Designing an antibody Fv against CutA

The target is the divalent-cation tolerance protein CutA from Saprospiraceae. The site spans two helices, nearby loops and a stretch of strands bearing aromatic side chains.

Target sequence: MKNKIILFYVPCDLKKTAQNLAKKTLHAKLAACAQIFPVQSLYLWDNKVTDTSEFVLILKTLKSKVKPLKKLLESIHPYETPAILTTVMDVNKAYYQWMMESLESE

Starting Fv: VH: QVQLVESGGGLVQPGRSLRLSCAASGFYLGFFNMHWVRQVPGKGLEWVSGIDRDEGTTVYADFVKGRFTIARDNAKNSLFLQMNSLRAEDTALYYCAKQSMLPPGRFTFIGVWGQGTTVTVSS VL: AIQMTQSPSSLSASVGDRVTITCRTSQTISSNLNWYQQKPGKAPKLLIYDASHLQSGVPSRFSGSGYGTDFTLTISSLQPEDFATYFCQQLEGLTLAFGQGTKVEIK

Computed backbone of the complex, before any changes:
């Protein structure tokens, strides 16, 4: 058995948005922890490279929580089409056990 | 499924009060800027009031300032409009409206409307 | 509060006609102007955001343009289902303003 978790990458418009989403997902026991950092987002708009500030919300969770976490995020994210990216991550055994206790025990 | 359902409309005499409710389902109302918008049948849309998703800051159109109060109750997933000192010109269909935006947060619009509740102010 | 004036207030046109509706604002705005379509008995539906960008699922016969104080919605070839009232709307932060509407009638 490999110790694997799911990492969510969720861009948000404001730091406060990312904080509020983090709080809701943690209280719902759908994520074990959250990290927030500022980014510069670049994209094409009217054939011009445009930039803006965003904040990325990182959530760490288990495979069993992926579907309900996506659903919750879609119900609270202010974007009509939010990017909700996921990837599988290998993790050290002790941290995996801590996440299991945090999310699966109840 | 995202849905807004207004209630509390009816016939009321000038000078009286009425409280409109809007129940949200399929999303958590307190995470979105929310609005009341009204429309006299066959006429244009008129913004009434809005409430902010972050601090709960409220804003009002000039014509209703001082008479109407927007509020929300996140536990009930509901938005309210308290309407006092009603006048004949307040007669309209009142919509509850959810504000949405597109990544990266620059472009915003009203993405979801309810079906409205009718308020008639008449002697 | 920003005032928004649409022109014309109503029009009649035949299927296949090119229809143009204008929206003038009382002060310069960025291209944060939206257009909505409303059919009788229905809530408004977003067509165009940020002056010129089509919402998903909106037919390509609809287009928008403009900047500053003068904005335009165009229907390149009017279809029977385009009978409706059209509203421009500015939304910035928590404040909204709507134009008075333009009713499009199909002959």
């Amino acid at each position: 058995m490999k110790n694997k978790i799911i990492l969510f990458y969720v861009p948000c418009d404001l730091k406060k948005t990312a904080q509020n989403l983090a709080k809701k997902t943690l209280h719902a026991k759908l994520a074990a922890c959250a990290q927030i950092f500022p980014v510069q987002s670049l994209y094409l708009w009217d054939n011009k490279v445009t930039d803006t500030s965003e904040f990325v919300l990182i959530l760490k969770t288990l495979k069993s929580k992926v579907k309900p976490l996506k659903k919750l995020l879609e119900s609270i994210h202010p974007y009509e089409t939010p990017a909700i990216l996921t990837t599988v991550m290998d993790v050290n055994k002790a941290y995996y056990q801590w996440m299991m206790e945090s999310l699966e025990s109840e | 499924q995202v849905q807004l359902v207004e209630s509390g409309g009816g016939l009321v005499q000038p000078g009286r009060s009425l409280r409109l409710s809007c129940a949200a389902s399929g999303f958590y109302l307190g995470f979105f800027n929310m609005h009341w918008v009204r429309q006299v049948p066959g006429k244009g849309l008129e913004w009434v009031s809005g409430i902010d998703r972050d601090e709960g800051t409220t804003v009002y159109a000039d014509f209703v300032k001082g008479r109407f109060t927007i509020a929300r109750d996140n536990a009930k997933n509901s938005l309210f409009l308290q309407m006092n000192s009603l006048r004949a010109e307040d007669t309209a269909l009142y919509y509850c409206a959810k504000q949405s935006m597109l990544p990266p947060g620059r472009f915003t619009f009203i993405g979801v409307w309810g079906q409205g509740t009718t308020v008639t102010v008449s002697s | 509060a920003i005032q928004m004036t649409q022109s014309p207030s109503s029009l009649s046109a035949s299927v296949g006609d090119r229809v143009t509706i204008t929206c003038r604002t009382s002060q310069t705005i960025s291209s944060n102007l939206n257009w909505y379509q409303q059919k009788p008995g229905k809530a408004p539906k977003l067509l165009i955001y940020d002056a010129s960008h089509l919402q998903s699922g909106v037919p390509s016969r609809f287009s928008g343009s403009g900047y500053g104080t003068d904005f335009t919605l165009t229907i390149s070839s009017l279809q029977p289902e385009d009978f409706a009232t059209y509203f421009c709307q500015q939304l910035e932060g928590l404040t909204l303003a709507f134009g008075q509407g333009t009713k499009v009638e199909i002959k």

Everything said here about structures and outcomes comes from computational prediction rather than measurement. Numbering is sequential along each chain. Binder residues are marked VH or VL, and unmarked residues are the target's. Each round mutates the parent sequence, the best design so far.

Problem 1. VH P104 lies against Y43, T52 and E54, and its backbone hydrogen-bonds to Y79. What does VH P104R do?

Solution. It outperforms the starting design in silico and becomes the parent sequence. Arginine keeps the same partners, while VH S100 and VH L102 stop packing against E80, so the contacts do not explain the gain.

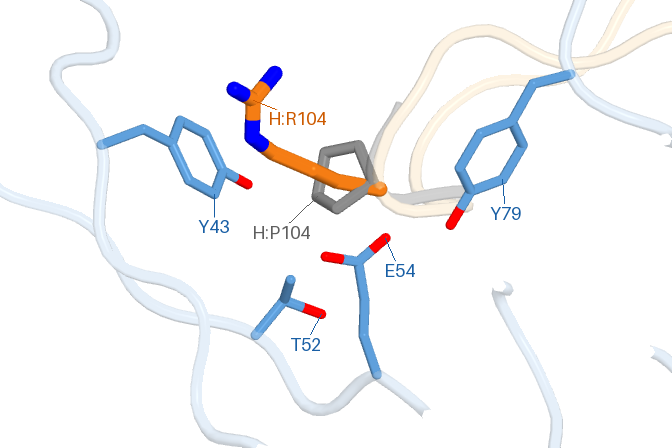
VH P104R beside Y43, T52, E54 and Y79, with the old side chain gray, the new one orange and target residues blue. Only one of the repeated predictions is pictured each time, with dashes for its possible hydrogen bonds; the description keeps to bonds found in a majority of the models.

Problem 2. VH F32 rests on S75, I76, H77 and P78, while VH L102 only grazes Y79 and E80. How does VH F32R/L102Q fare?

Solution. The pair underperforms badly in silico. Arginine hydrogen-bonds to the backbone of S75 and H77, glutamine stays marginal, and VH Y28 and VH R53 lose some packing. Removing the ring is the likelier cause, though the mutations are not separated.

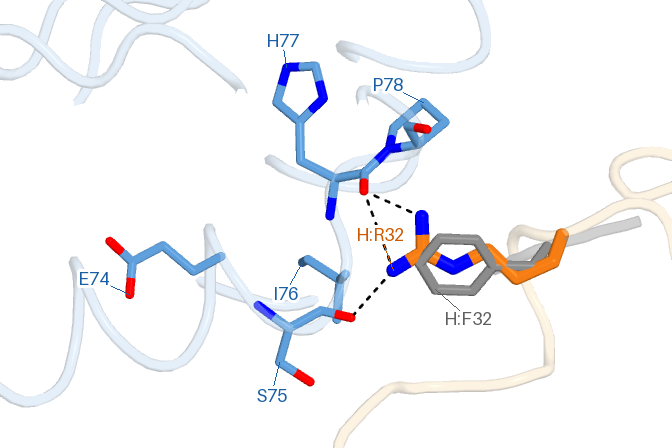
VH F32R beside S75, I76, H77 and P78.

Problem 3. VH S100 hydrogen-bonds to E80, and VH P103 touches Y79. What follows from VH S100L/P103L?

Solution. This variant outperforms in silico, and both mutations are kept. VH L100 packs against E80, and VH L103 against Y43 and W45. E80 also gains contact with VH L102 and a hydrogen bond from VL Q55, though VH G105 loses its bond to Y79. Covering the aromatics plausibly helps, but neither leucine can be credited alone.

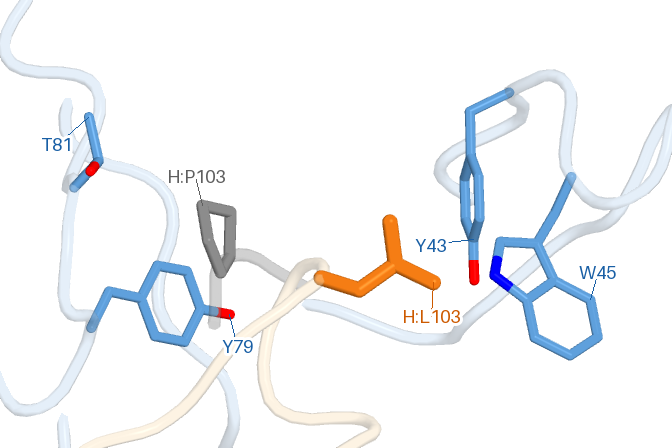
VH P103L with Y43, W45 and Y79.

Problem 4. VH F32, in CDR-H1, covers S75 through P78. What happens when VH F32Y adds a hydroxyl?

Solution. In silico, it underperforms by a wide margin. No reliable pose emerges, so it is only a guess that the hydroxyl lacks room.

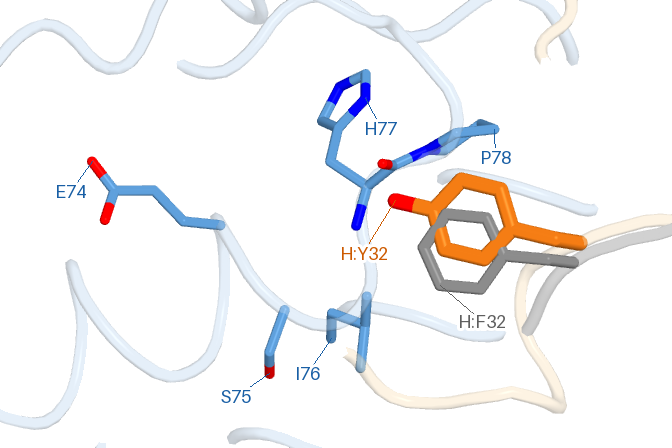
VH F32Y, laid onto the earlier design's pose, beside E74 through P78.

Problem 5. VH D54, in CDR-H2, touches K16 and hydrogen-bonds to N20. How does VH D54F compare?

Solution. Phenylalanine outperforms aspartate in silico and joins the parent sequence. It lies against L14 and K16, suggesting that nonpolar contact here is worth more than the bond to N20.

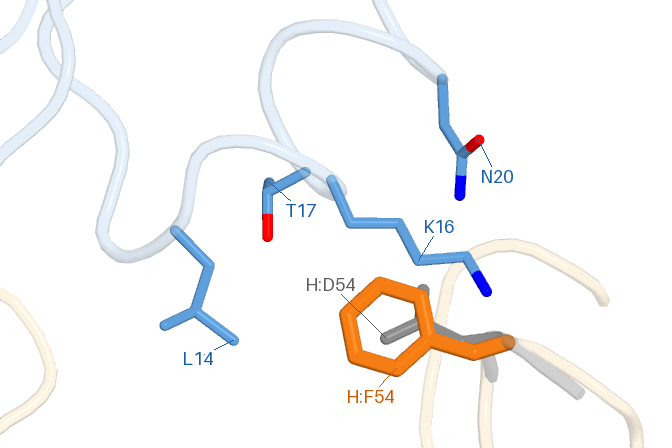
VH D54F among L14, K16, T17 and N20.

Problem 6. VH R106 hydrogen-bonds to Y43, while VL N32 has no stable target contact. What comes of VH R106P/VL N32K?

Solution. The combination underperforms in silico. Neither new residue holds a target contact, and VH L102 and VH L103 lose their packing. Proline may distort CDR-H3, although the lysine could also contribute.

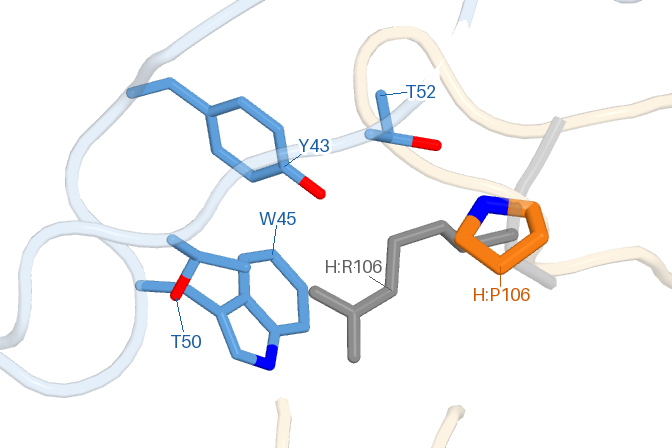
VH R106P near Y43, W45, T50 and T52.

Problem 7. What if VH R106F alone replaces that arginine, which bonds to Y43?

Solution. It underperforms the parent sequence in silico. The ring merely brushes Y43 and T52, and VH R104 trades packing on T52 for Y79. The position may be too exposed for a hydrophobic ring.

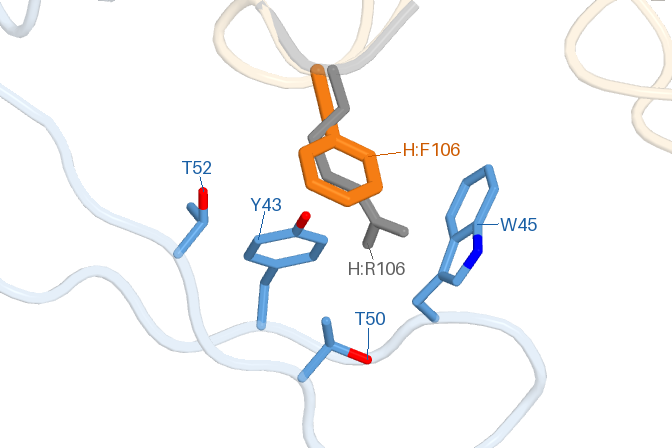
VH R106F near Y43, W45, T50 and T52.

Problem 8. VH F32I puts a branched aliphatic group where the ring covers S75 through P78. What is the effect?

Solution. Isoleucine underperforms in silico. It reaches only P78, and VH F27, VH Y28 and VH R53 lose contact with S75, L72 and P78 respectively. Hydrophobicity apparently needs the right shape here.

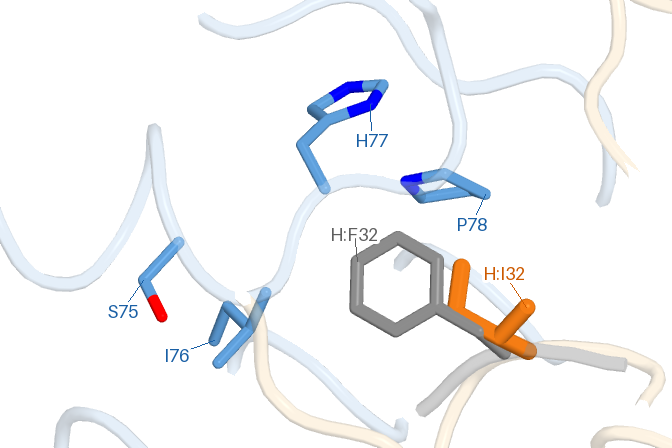
VH F32I beside S75, I76, H77 and P78.

Problem 9. VH F54 touches L14 and K16. VH R104 contacts Y43, T52 and Y79 and by now forms a salt bridge with E54. Where does VH F54D/R104P land?

Solution. The double reversion strongly underperforms in silico. Aspartate returns to K16 and N20, and proline touches only E54 and Y79. VH R53 loses its bond to T17, and VH E55 its salt bridge with K16. This fits the undoing of two separate gains.

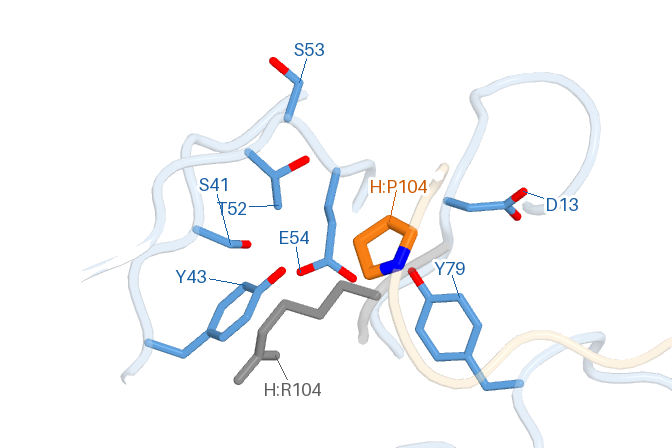
VH R104P with Y43, T52, E54 and Y79.

Problem 10. VH G105 makes only faint contact with D13 and Y79. What does VH G105S change?

Solution. Serine underperforms in silico. It finds no steady partner, VH L103 leaves Y43 and W45, and VH R104 loses its backbone bond to Y79. The loop probably relies on glycine's conformational freedom.

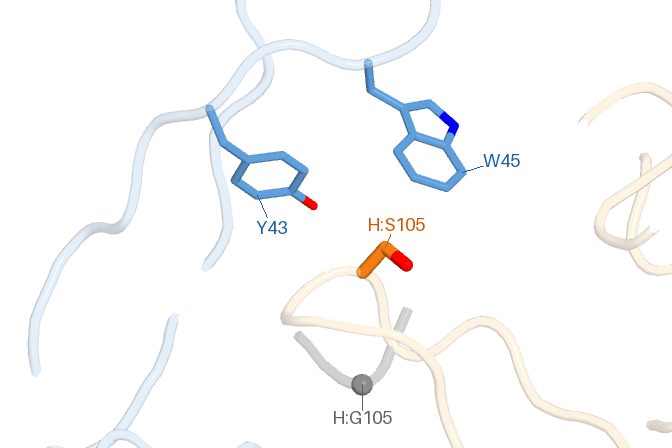
VH G105S near Y43 and W45, with the old binder laid onto the new pose.

Problem 11. VH F31 sits against the helical residues N20, L21, K24 and I76. How does VH F31L do?

Solution. It underperforms severely in silico. The pose is too uncertain to read, but leucine may be too small to bridge the helices.

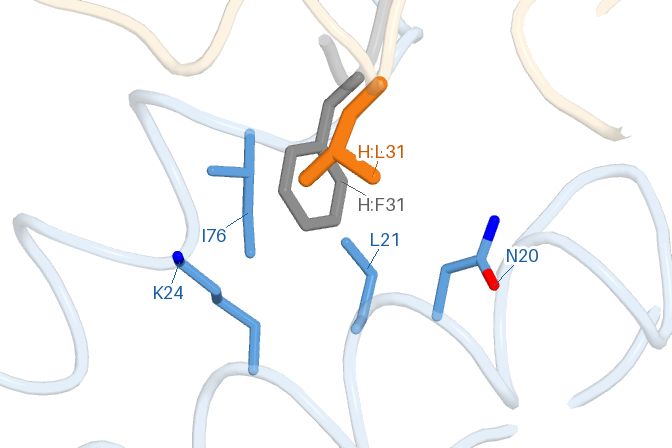
VH F31L with N20, L21, K24 and I76.

Problem 12. VH R53 forms a salt bridge with D13, hydrogen-bonds to T17 and leans on P78. What results from VH R53E?

Solution. The charge reversal heavily underperforms in silico. Glutamate holds no target contact, and VH F54 shifts from L14 to N20. Repulsion from D13 likely compounds the loss of arginine's interactions.

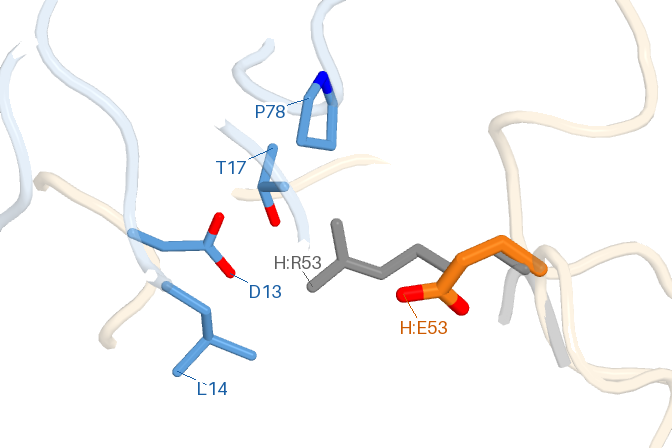
VH R53E beside D13, L14, T17 and P78.

Problem 13. VH F31 bridges the helices, while VH R104 engages Y43, T52, E54 and Y79. What about VH F31V/R104L?

Solution. Together they greatly underperform in silico. Valine retains only I76, whereas leucine keeps arginine's partners without the salt bridge. The lost helix packing is a plausible cause, but this round cannot divide the blame.

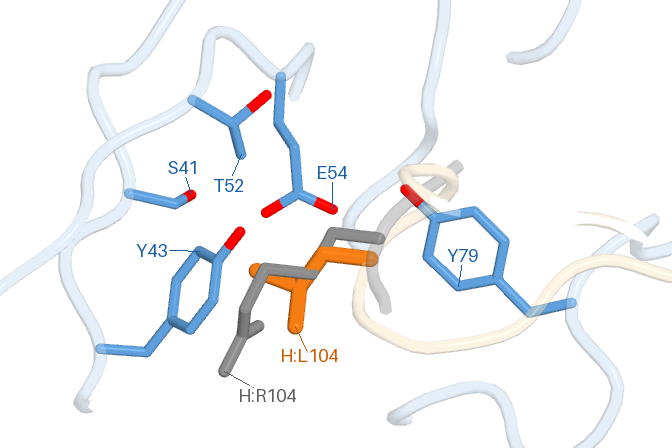
VH R104L with Y43, T52, E54 and Y79.

Problem 14. VH R106K swaps the arginine bonded to Y43 for another cation. How does it rank?

Solution. It is about level with the parent sequence in silico and is not adopted. Lysine scarcely reaches Y43, and VH R104 adds packing against Y79. A flexible, positive side chain seems to matter more than the hydrogen bond.

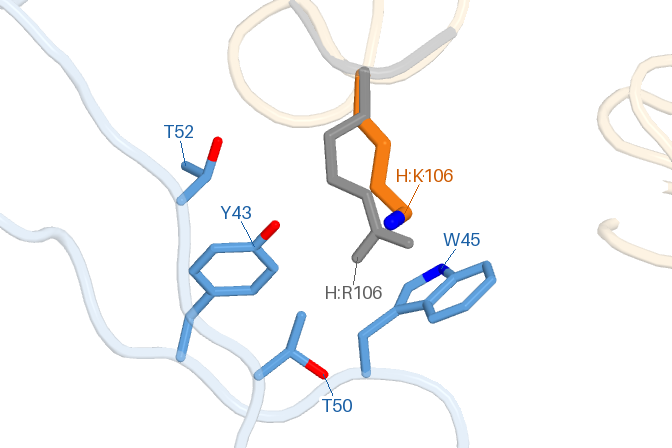
VH R106K near Y43, W45, T50 and T52.

Problem 15. VH R53L places a nonpolar group where arginine meets D13, T17 and P78. What happens?

Solution. Leucine underperforms by a large margin in silico. It only skims N20, while VH F54 picks up T17. Simply avoiding a negative charge appears insufficient without arginine's polar interactions.

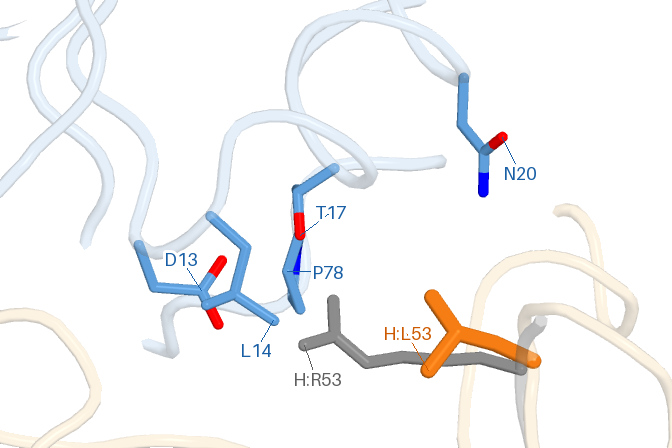
VH R53L beside D13, T17, N20 and P78.

Problem 16. And how does VH R53K fare against the same D13, T17 and P78?

Solution. It underperforms in silico, though less than glutamate or leucine. Lysine hardly meets D13 and T17, and VH F54 moves from L14 toward T17 and N20. Charge probably helps, but arginine's reach and hydrogen-bonding geometry seem to add more.

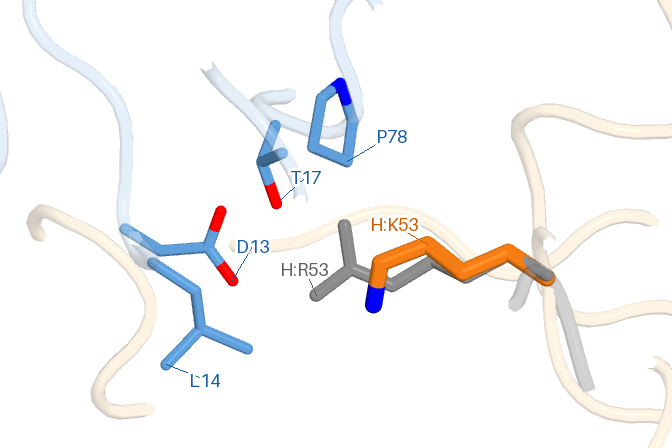
VH R53K beside D13, L14, T17 and P78.

Problem 17. VH R104 lies along Y43 and T52, pairs with E54 and bonds to Y79 through its backbone. What does VH R104F bring?

Solution. The two roughly tie in silico, and arginine stays. Phenylalanine preserves the packing and backbone bond, suggesting that bulk can serve here without a salt bridge.

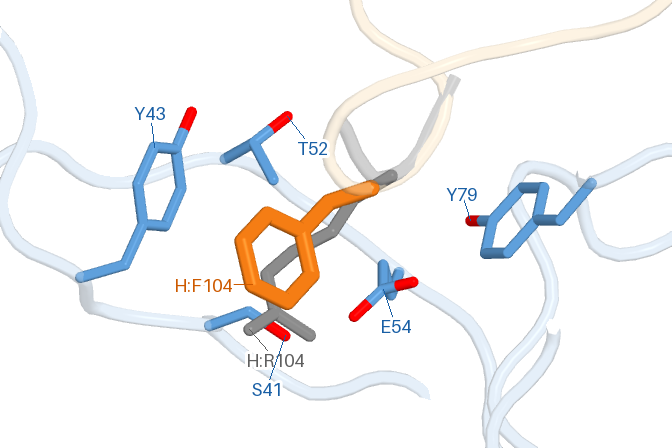
VH R104F with Y43, T52, E54 and Y79.

Problem 18. VH Y28 rests on K24, L72 and I76 and shares a backbone hydrogen bond with S75. How does VH Y28R perform?

Solution. In silico, arginine underperforms. It keeps the backbone bond and I76 but loses L72 and brings a positive charge close to K24, which probably repels it.

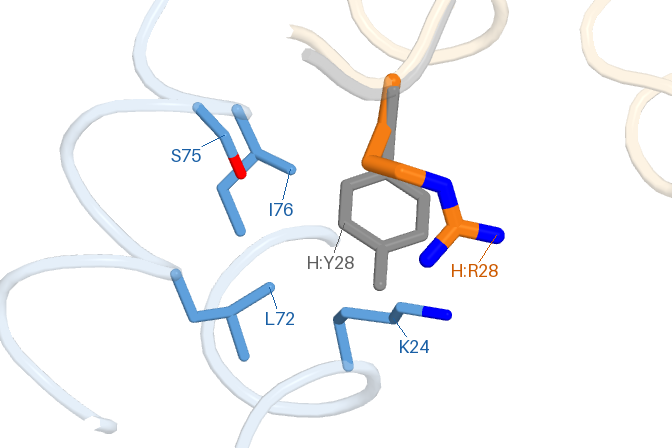
VH Y28R among K24, L72, S75 and I76.

The best design carries VH D54F/S100L/P103L/P104R with VL unchanged. It far outperforms the start in silico, and its interface is confidently predicted.

Final Fv: VH: QVQLVESGGGLVQPGRSLRLSCAASGFYLGFFNMHWVRQVPGKGLEWVSGIDRFEGTTVYADFVKGRFTIARDNAKNSLFLQMNSLRAEDTALYYCAKQLMLLRGRFTFIGVWGQGTTVTVSS VL: AIQMTQSPSSLSASVGDRVTITCRTSQTISSNLNWYQQKPGKAPKLLIYDASHLQSGVPSRFSGSGYGTDFTLTISSLQPEDFATYFCQQLEGLTLAFGQGTKVEIK

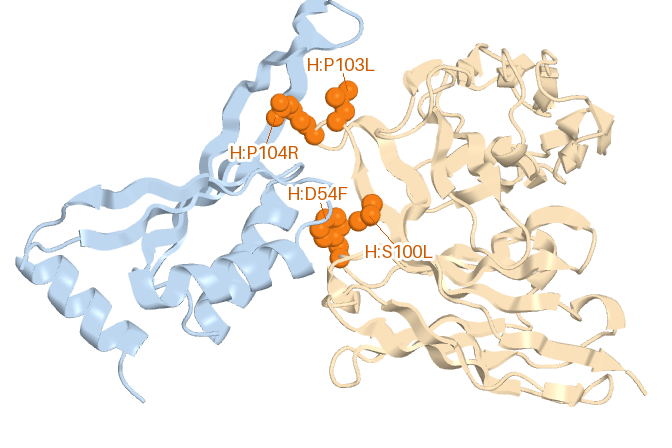
The whole final complex, with the target pale blue, the binder pale orange and side chains that differ from the start as orange spheres.

What does this target want from a binder? Along the helices, the predictions favor aromatic side chains: tyrosine at VH 28 and phenylalanine at VH 31 and VH 32. They favor arginine at VH 53 to meet D13 and T17, with phenylalanine at VH 54 over L14 and K16.

In CDR-H3, where VH M101 makes backbone bonds to P78 and E80, they favor the leucine pair at VH 100 and VH 103, a large residue such as arginine or phenylalanine at VH 104, glycine at VH 105 and a flexible cation at VH 106. For predicted binding, avoid replacing the rings at VH 28, 31 and 32, adding a hydroxyl at VH 32, placing positive charge beside K24, giving up VH R53, or restricting the backbone at VH 104 through 106.